Designing a minibinder for a Paenibacillus dehydratase

A glycine, the one amino acid without a side chain, sits in a strand of beta-hydroxyacyl-ACP dehydratase from Paenibacillus. That strand and its surroundings form the site for a 94-residue minibinder. Every structure and binding change described here is computed, not measured in a lab.

The target: MTNPSEAYVRMIEQLPQRPPFRFVEQIDRYEAGQYLLASIRLQSVRGPMRCLPAFPEACVMEGLAQSAVLLVQLETGPLREGEVPILGSLFMRQSKAVAWHETLRYEVKPIRLLASQARIEATAYAAGEVVAEGELSLAKIQTLTKGG

The starting binder: MKKPKGFDELPNDKPMIMVAELVDGLSVEMVYDAETGEVTITTSDGREIILTPDEIDNLEKVKEKMKDLPPEIYMLLLVFLAHLPNFKAWRRNR

A model of the two together, with the target as the first chain:
């Protein structure tokens, strides 16, 4: 039997985003129908952004979006051939800057799940404190020409 | 802060919407119109920028239009554009 962390690693590796634009390193916990917890040690992605004083707010939002995609895949199944996830809407408030030495932790919870559509509540933590919170919606869509 | 019109609608071929409130208190709204291919960016300090499909495909044009905005808004735009189905500028400019 594949242990859950091996399956989670494969799911993260299959995200459309690749380094240096992948901002989820591991899935720490998944409770079906309730939440997914994920995380990243921010030093691991600093290289391209080494001149920036803090992990960018846009990248926090992207990390939450990537975590939400993982939640949806676990709840509703993997992407079919030719399917891509799209962001429909995102609301995000960031209340604290995040330092590069931090581990950023994502908590994503389903508000509503359908077979191809979801609305997700999202929260990011650093050092046990909320640094960002919001919600987003996702869909799976079929590309017009399967793979071109 | 209030959610904009259409925020609670599930995604489809209709507008993609992002609203961000930054640490410094500036709010940014980005709306993609799937029929025209345009992206409209509005800020709480009264700025409005409209990007056409041709401009979205050329990051140099995007940078020029965004030059007077805080650099974090440009980064938010890159995240927003990366989620559009036909965004090609990453392939050429990376």
């Amino acid at each position: 039997m594949t242990n859950p962390s091996e399956a989670y690693v494969r799911m993260i590796e299959q995200l459309p985003q690749r380094p240096p634009f992948r901002f989820v390193e591991q899935i720490d916990r998944y409770e079906a129908g309730q939440y997914l917890l994920a995380s990243i040690r921010l030093q691991s992605v600093r290289g391209p952004m080494r001149c920036l004083p803090a992990f960018p707010e846009a990248c926090v939002m992207e990390g939450l979006a990537q975590s939400a995609v993982l939640l949806v895949q676990l709840e509703t199944g993997p992407l079919r051939e030719g399917e891509v996830p799209i962001l429909g809407s995102l609301f995000m408030r960031q209340s604290k800057a995040v330092a590069w030495h931090e581990t950023l932790r994502y908590e994503v919870k389903p508000i509503r799940l359908l077979a191809s559509q979801a609305r997700i509540e999202a929260t990011a933590y650093a050092a046990g404190e909320v640094v960002a919170e919001g919600e987003l919606s996702l869909a799976k869509i079929q590309t017009l020409t399967k793979g071109g | 802060m209030k959610k904009p019109k259409g925020f609670d609608e599930l995604p489809n071929d209709k507008p993609m919407i992002m609203v961000a409130e930054l640490v410094d208190g500036l709010s940014v709204e980005m709306v993609y119109d799937a029929e025209t291919g345009e992206v409209t960016i509005t800020t709480s300090d009264g700025r409005e920028i409209i990007l056409t499909p041709d401009e979205i495909d050329n990051l140099e044009k995007v940078k020029e239009k965004m030059k007077d905005l805080p650099p974090e808004i440009y980064m938010l735009l890159l995240v927003f554009l990366a989620h559009l189905p036909n965004f090609k500028a990453w392939r050429r400019n990376r």

The binder's first strand pairs with target G88 to Q94. Its N-terminal loop lies across target F91, R119 and E135, and its third helix meets target A58, M61 and E62. Each round makes several swaps in the baseline, the best binder so far.

Round 1. Problem: What does A20V+E21K+L22H do to the binder's first strand? A20 grazes target M61 and M92, E21 pairs with the backbone of M92 and Q94, and L22 rests against E57. Solution: Computed binding goes down sharply. H22 hydrogen-bonds to target E57 and V20 touches it, but binder V23 loses its hold there, and K21 no longer pairs with Q94. The end of the strand probably frays.

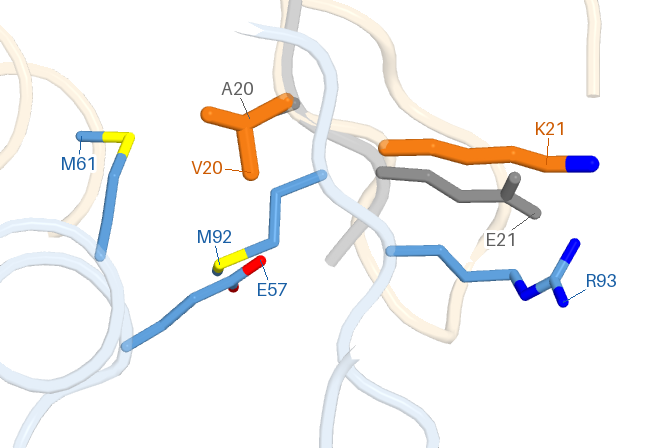
E21K and A20V near target E57, M61, M92 and R93, with old side chains gray, new ones orange and target residues blue. Throughout, dashed lines are the polar contacts of just the one model drawn; the discussion ignores those that don't recur across predictions.

Round 2. Problem: How does M18I+V23P fare? Strand residue M18 touches target L90, while V23, in the following loop, contacts E57, Q94 and K96 and makes a backbone hydrogen bond to E57. Solution: The pair is predicted to strengthen binding and becomes the baseline. I18 reaches target M61 and L87 as well as L90, and P23 gives up the hydrogen bond but adds S95. Branched isoleucine may fill the hydrophobic patch better, and proline may stiffen the loop.

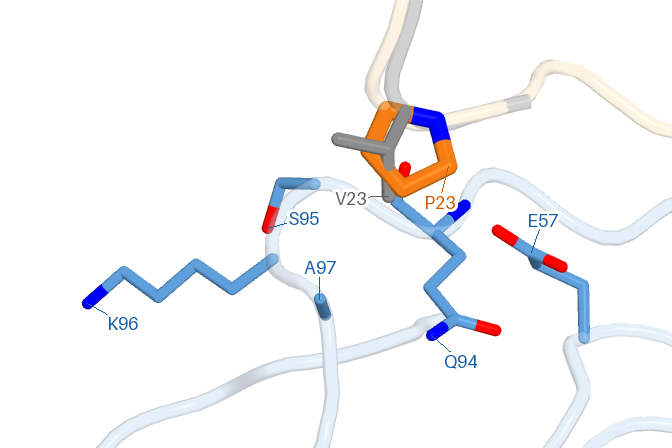
V23P beside target E57 and Q94 to A97.

Round 3. Problem: What about E9Q+I18L? Loop residue E9 only brushes target R119, while I18 nestles among M61, L87 and L90. Solution: Computed binding goes down. Q9 makes no lasting contact, L18 keeps only target M61, and binder V79 loses M61. Leucine is the same size as isoleucine, so shape may matter here, although the swap at 9 could contribute.

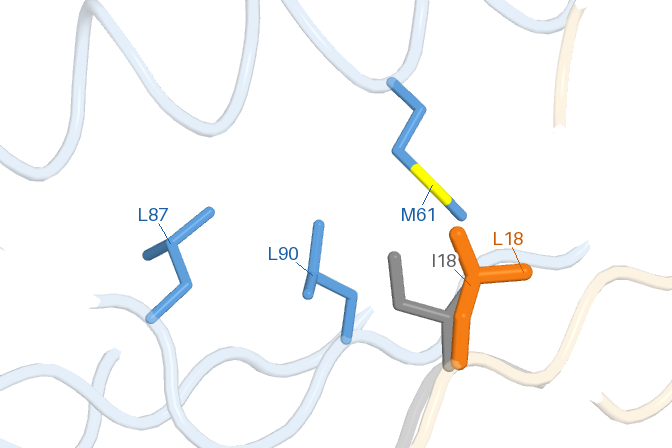
I18L among target M61, L87 and L90.

Round 4. Problem: What follows from M1F+I18R+P23L? M1 grazes target F91, I18 occupies the hydrophobic patch, and P23 lies along E57 and Q94 to K96. Solution: The set is predicted to be very damaging, and the binder moves. F1 spreads over target F91 to R93 and L23 hydrogen-bonds to E57, but R18 retains only L90. A charge in that greasy patch plausibly outweighs the gains.

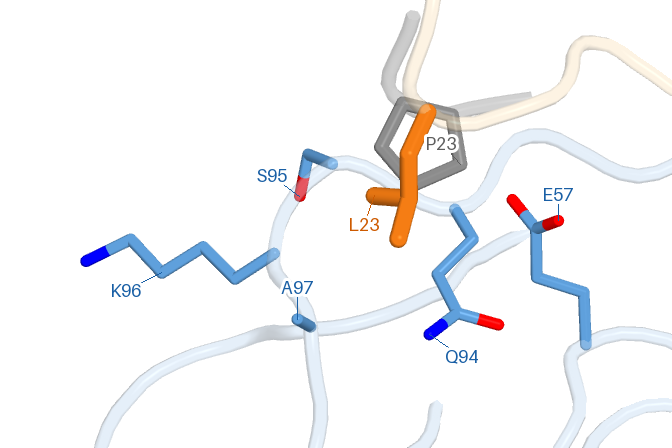
P23L beside target E57 and Q94 to A97.

Round 5. Problem: Where does E9N+M16I+P23E lead? E9 skims target R119, strand residue M16 touches L87, and P23 sits against E57 and Q94 to K96. Solution: Computed binding falls steeply, and the binder cannot be placed reliably. Repulsion between E23 and target E57 is one possibility, but there are no dependable contacts to confirm it.

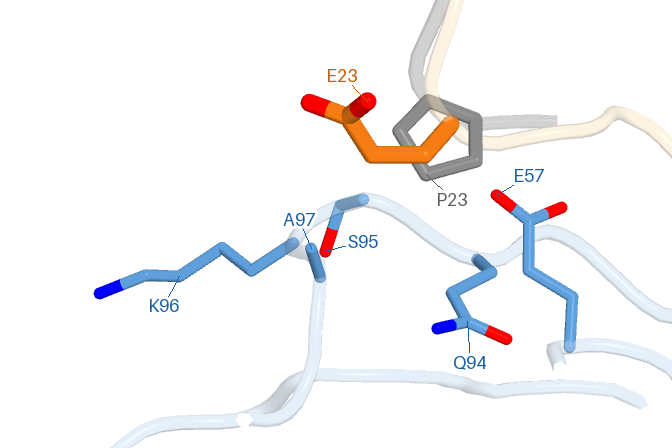
P23E with target E57 and Q94 to A97.

Round 6. Problem: What is the effect of L10A+S27A+M30F? Loop residue L10 leans on target Q117, while S27 and M30, in the second strand, make no regular contact. Solution: This combination is predicted to be advantageous and is carried forward. A10 only grazes target Q117, and A27 and F30 stay off the interface. Elsewhere, binder F87 meets target I86 and binder W90 meets I141. The third helix may settle better, though the contacts don't reveal which swap is responsible.

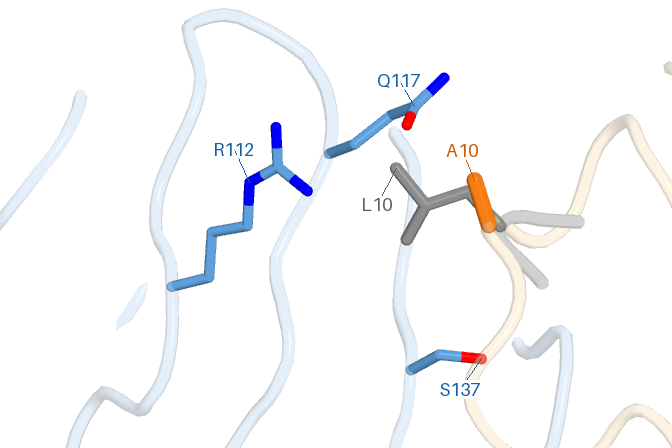
L10A near target R112, Q117 and S137.

Round 7. Problem: How does the binder take F7R+A20D+F87M? Loop residue F7 covers target S89 to F91 and E135, with backbone hydrogen bonds to S89 and R119. A20 brushes target M92, and binder F87 touches I86 and G88. Solution: Computed binding goes down a long way, leaving no trustworthy placement. Removing two aromatic rings probably costs packing, and aspartate is poorly suited to a strand.

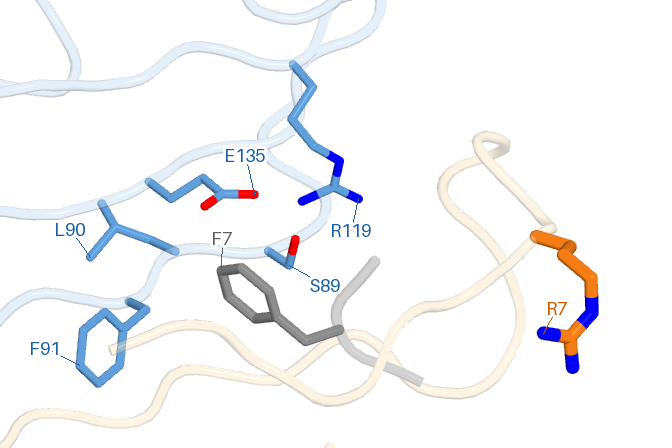
F7R overlaid on the baseline's pose, with target S89, L90, F91, R119 and E135.

Round 8. Problem: What happens with A10E+E21N+P23L? A10 grazes target Q117, E21 pairs with M92 and Q94, and P23 contacts E57 and Q94 to K96. Solution: These swaps are predicted to weaken binding. E10 finds no partner, N21 preserves the pairing, and L23 again hydrogen-bonds to target E57. But the binder repositions, and its F87 and W90 lose target I86 and I141. Local gains seem not to repay that distant loss.

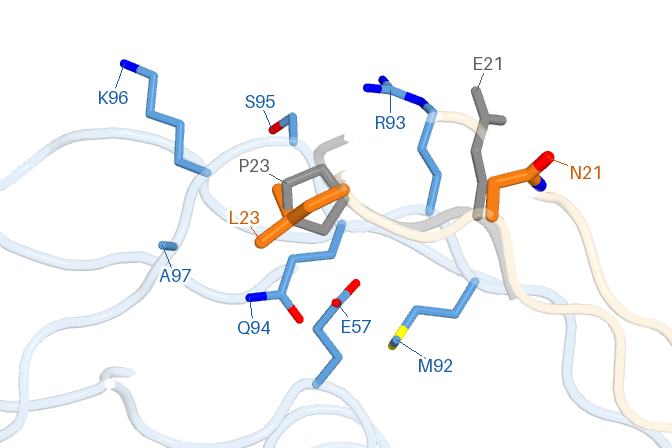
P23L and E21N along target E57 and M92 to A97.

Round 9. Problem: What does L22S+H83L+W90I bring? L22 rests on target E57. In the third helix, H83 hydrogen-bonds to target E62 and touches L87, while binder W90 covers I86 and I141. Solution: A large drop in computed binding follows, with no dependable complex. Leucine cannot replace histidine's hydrogen bond, and the other swaps shrink contacting side chains, so any of them could be responsible.

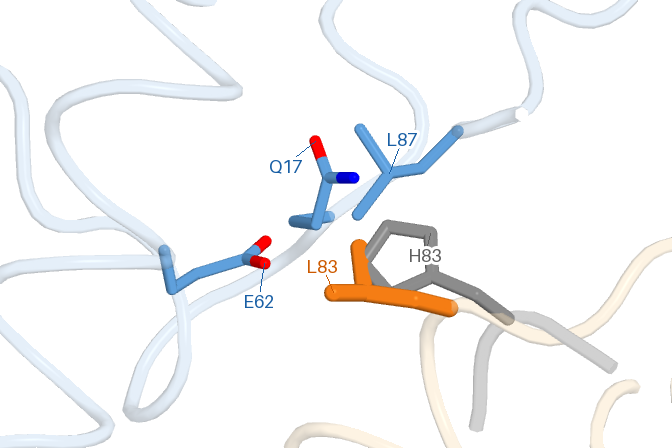
H83L near target Q17, E62 and L87.

Round 10. Problem: How about N12E+L76R+V79K? Loop residue N12 skims target Q117. Helix residues L76 and V79 press against target A58 and M61, and V79 also meets E62. Solution: The trio is predicted to weaken binding greatly, and the binder's position becomes uncertain. Despite the acidic target residues nearby, long charged side chains probably fit badly where the helices pack together.

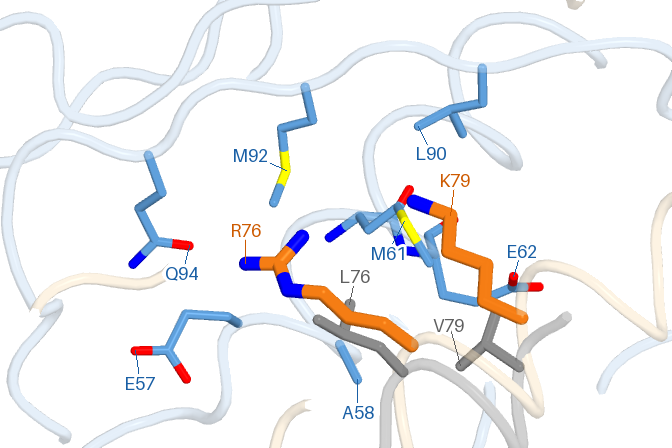
V79K and L76R overlaid on the baseline's pose, with target E57, A58, M61 and E62.

Round 11. Problem: What do the aromatic swaps K14F+E72F do? Loop residue K14 has no consistent contact, and helix residue E72 only brushes target E57. Solution: Computed binding goes down heavily. F14 reaches target I86, while F72 still just grazes E57. The binder shifts, K3 loses its salt bridge to target E135, and F7 loses E135 and its hydrogen bond to R119. The new contact may come at the expense of the loop's seating.

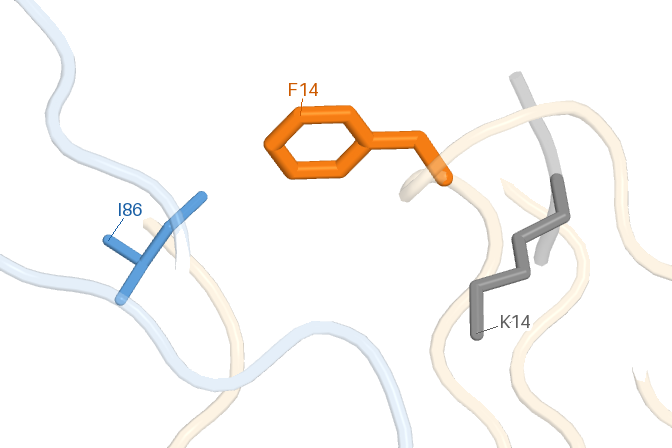
K14F beside target I86, with the old binder overlaid on the new pose.

Round 12. Problem: What comes of N12Y+P23K+E72W? N12 and E72 lightly touch target Q117 and E57 respectively, while P23 lies against E57 and Q94 to K96. Solution: The prediction is for much weaker binding. Y12 settles on target Q117 and S137 and W72 only skims E57, but K23 makes no lasting contact. The binder moves and I17 loses its backbone pairing with target G88, suggesting that the strand loosens at both ends.

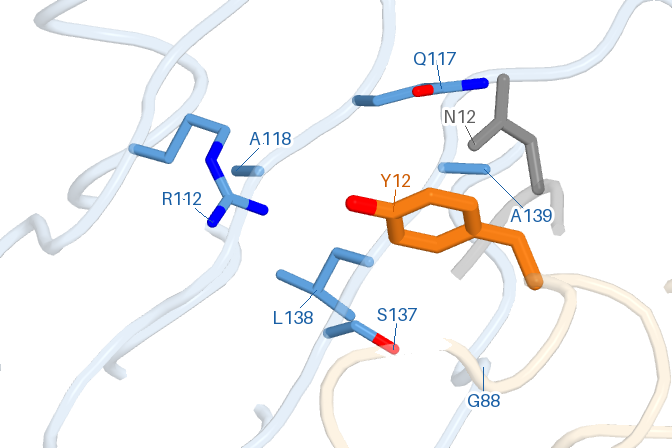
N12Y near target Q117, S137 and A139, with the old binder overlaid on the new pose.

Round 13. Problem: How does I18K+L22F+F87Y turn out? I18 sits among target M61, L87 and L90, L22 touches E57, and binder F87 contacts I86 and G88. Solution: It is predicted to be severely damaging, and no convincing complex forms. As with arginine in round 4, a charge in the hydrophobic patch is the likely cause, though the two larger side chains may add crowding.

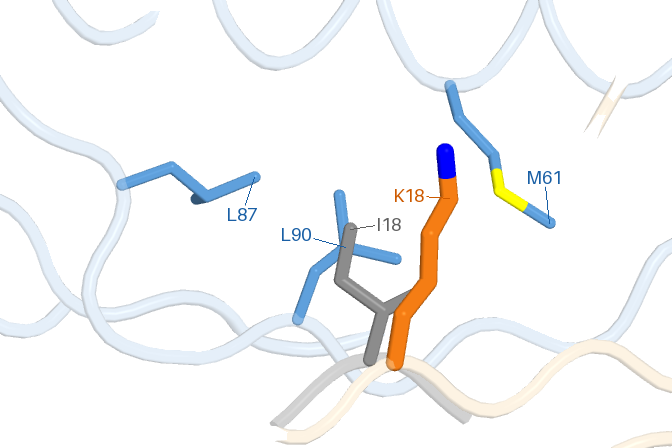
I18K among target M61, L87 and L90.

Round 14. Problem: What changes with M1L+P15I+P85A? M1 grazes target F91, strand residue P15 grazes G88, and binder P85, in the third helix, has no regular contact. Solution: Computed binding goes up, making this the baseline. L1 lies against target F91, and binder A10 gains contact with G88 and a backbone hydrogen bond to R119. I15 still only brushes G88, and A85 stays clear. Removing prolines may let the strand and helix form more regularly, but no swap is tested alone.

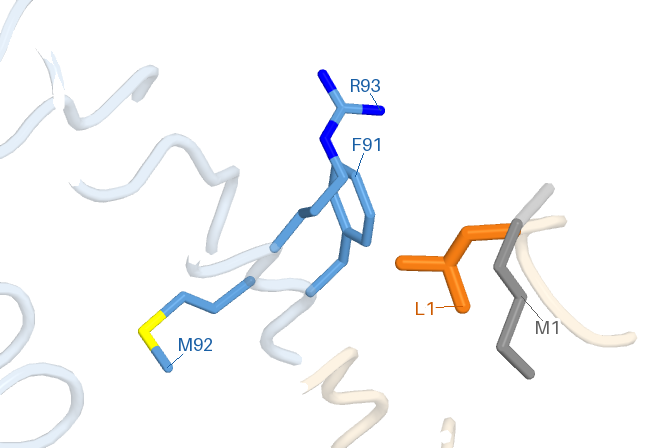
M1L beside target F91, M92 and R93.

Round 15. Problem: What results from E9F+I17Q+F87E? E9 skims target R119, I17 pairs with G88 and L90 and touches S89, and binder F87 rests on I86. Solution: Together they are predicted to weaken binding. Q17 keeps the pairing but loses target S89, F9 merely brushes S137, and E87 still touches I86. Binder F7 and D8 lose backbone hydrogen bonds to target S89 and R119 respectively, so the loop may be less well supported.

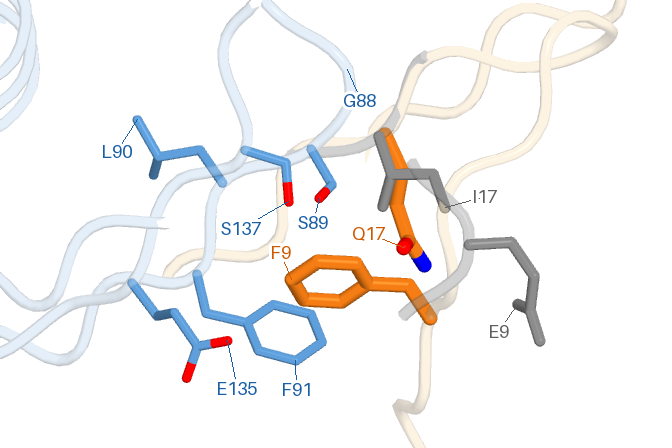
I17Q and E9F with target G88 to F91, E135 and S137.

Round 16. Problem: What does E9A+M16H+E21R do? E9 brushes target R119, M16 now only grazes L87 and G88, and E21 pairs with M92 and Q94 while touching R93. Solution: Computed binding drops sharply. A9 and R21 keep the old contacts, and H16 hydrogen-bonds to the backbone of target L87. However, binder D8 and A10 lose their hydrogen bonds to target R119. That loss may matter, as may placing R21 beside the like-charged target R93.

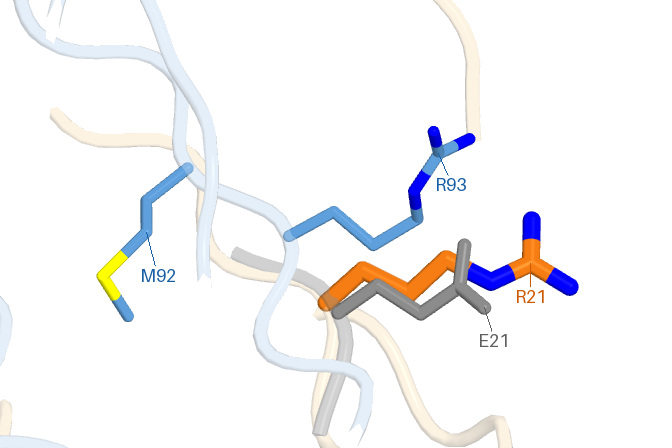
E21R beside target M92 and R93.

Round 17. Problem: How do the larger side chains of K3R+M16W fare? Loop residue K3 forms a salt bridge with target E135, and M16 skims L87 and G88. Solution: They are predicted to be highly damaging. R3 keeps the bridge and W16 pairs with the backbone of target G88 to L90. The loop rearranges: binder D8 gains a salt bridge to target R119, A10 trades R119 for S137, and P11 loses Q117 and L138. This mixed exchange doesn't clearly explain so large a drop.

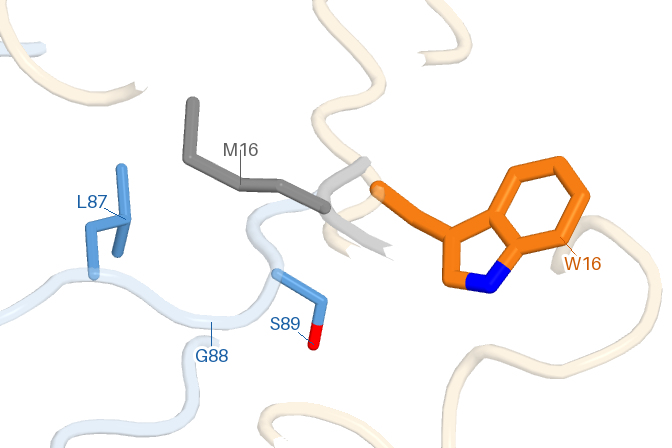
M16W beside target L87, G88 and S89.

Round 18. Problem: What is the outcome of M16N+N86E? M16 grazes target L87 and G88, and helix residue N86 lightly touches target P85, I86 and I141. Solution: Computed binding goes down steeply. N16 hydrogen-bonds to the backbone of target L87 and G88, while E86 only brushes V84 and I86. Binder D8 gains a salt bridge to target R119, but F7 and A10 lose their hydrogen bonds to it. As in rounds 16 and 17, new bonds at 16 may unsettle the loop.

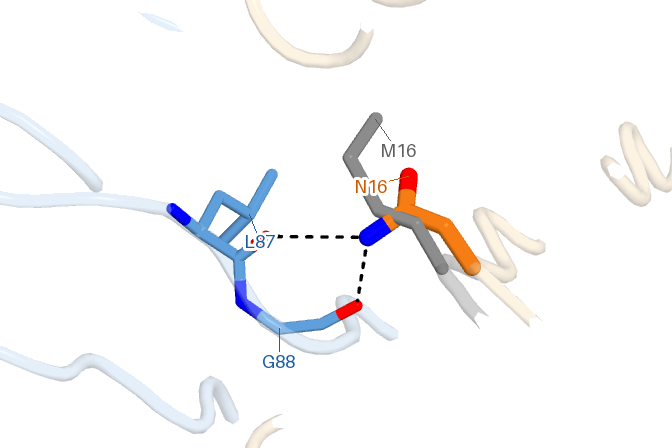
M16N beside target L87 and G88.

The best design overall is the round 14 baseline, carrying M1L+L10A+P15I+M18I+V23P+S27A+M30F+P85A. It is predicted to bind far better than the start, with a confidently modelled interface.

Its sequence: LKKPKGFDEAPNDKIMIIVAELPDGLAVEFVYDAETGEVTITTSDGREIILTPDEIDNLEKVKEKMKDLPPEIYMLLLVFLAHLANFKAWRRNR

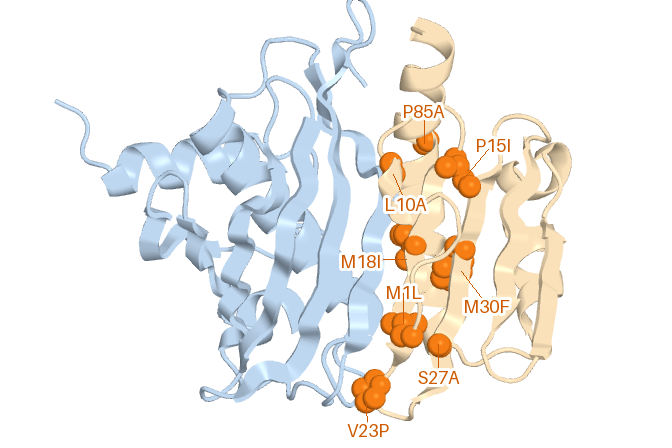
The whole final complex, with the target pale blue, the binder pale orange and side chains that differ from the start as orange spheres.

So what does this target want? The predictions favor a strand whose positions 17, 19 and 21 pair with the backbone of target G88 to Q94. They favor isoleucine at 18 against target M61, L87 and L90, leucine at 22 against E57, and proline at 23 beside Q94 to K96.

In the binder's loop, they favor a hydrophobic residue at 1 and an aromatic one at 7 around target F91, a positive charge at 3 for E135, and a small residue at 10, with the backbone hydrogen bonds to R119 intact. In the helix, they favor hydrophobic side chains at 76 and 79 against target A58 and M61, histidine at 83 for E62, and aromatics at 87 and 90 over I86 and I141.

Because the swaps come in groups, these preferences are inferences. The predictions argue against charges at binder positions 18, 23, 76 and 79, against replacing M16, and against adding aromatics at the fringe, where a new contact can come with the loss of established ones.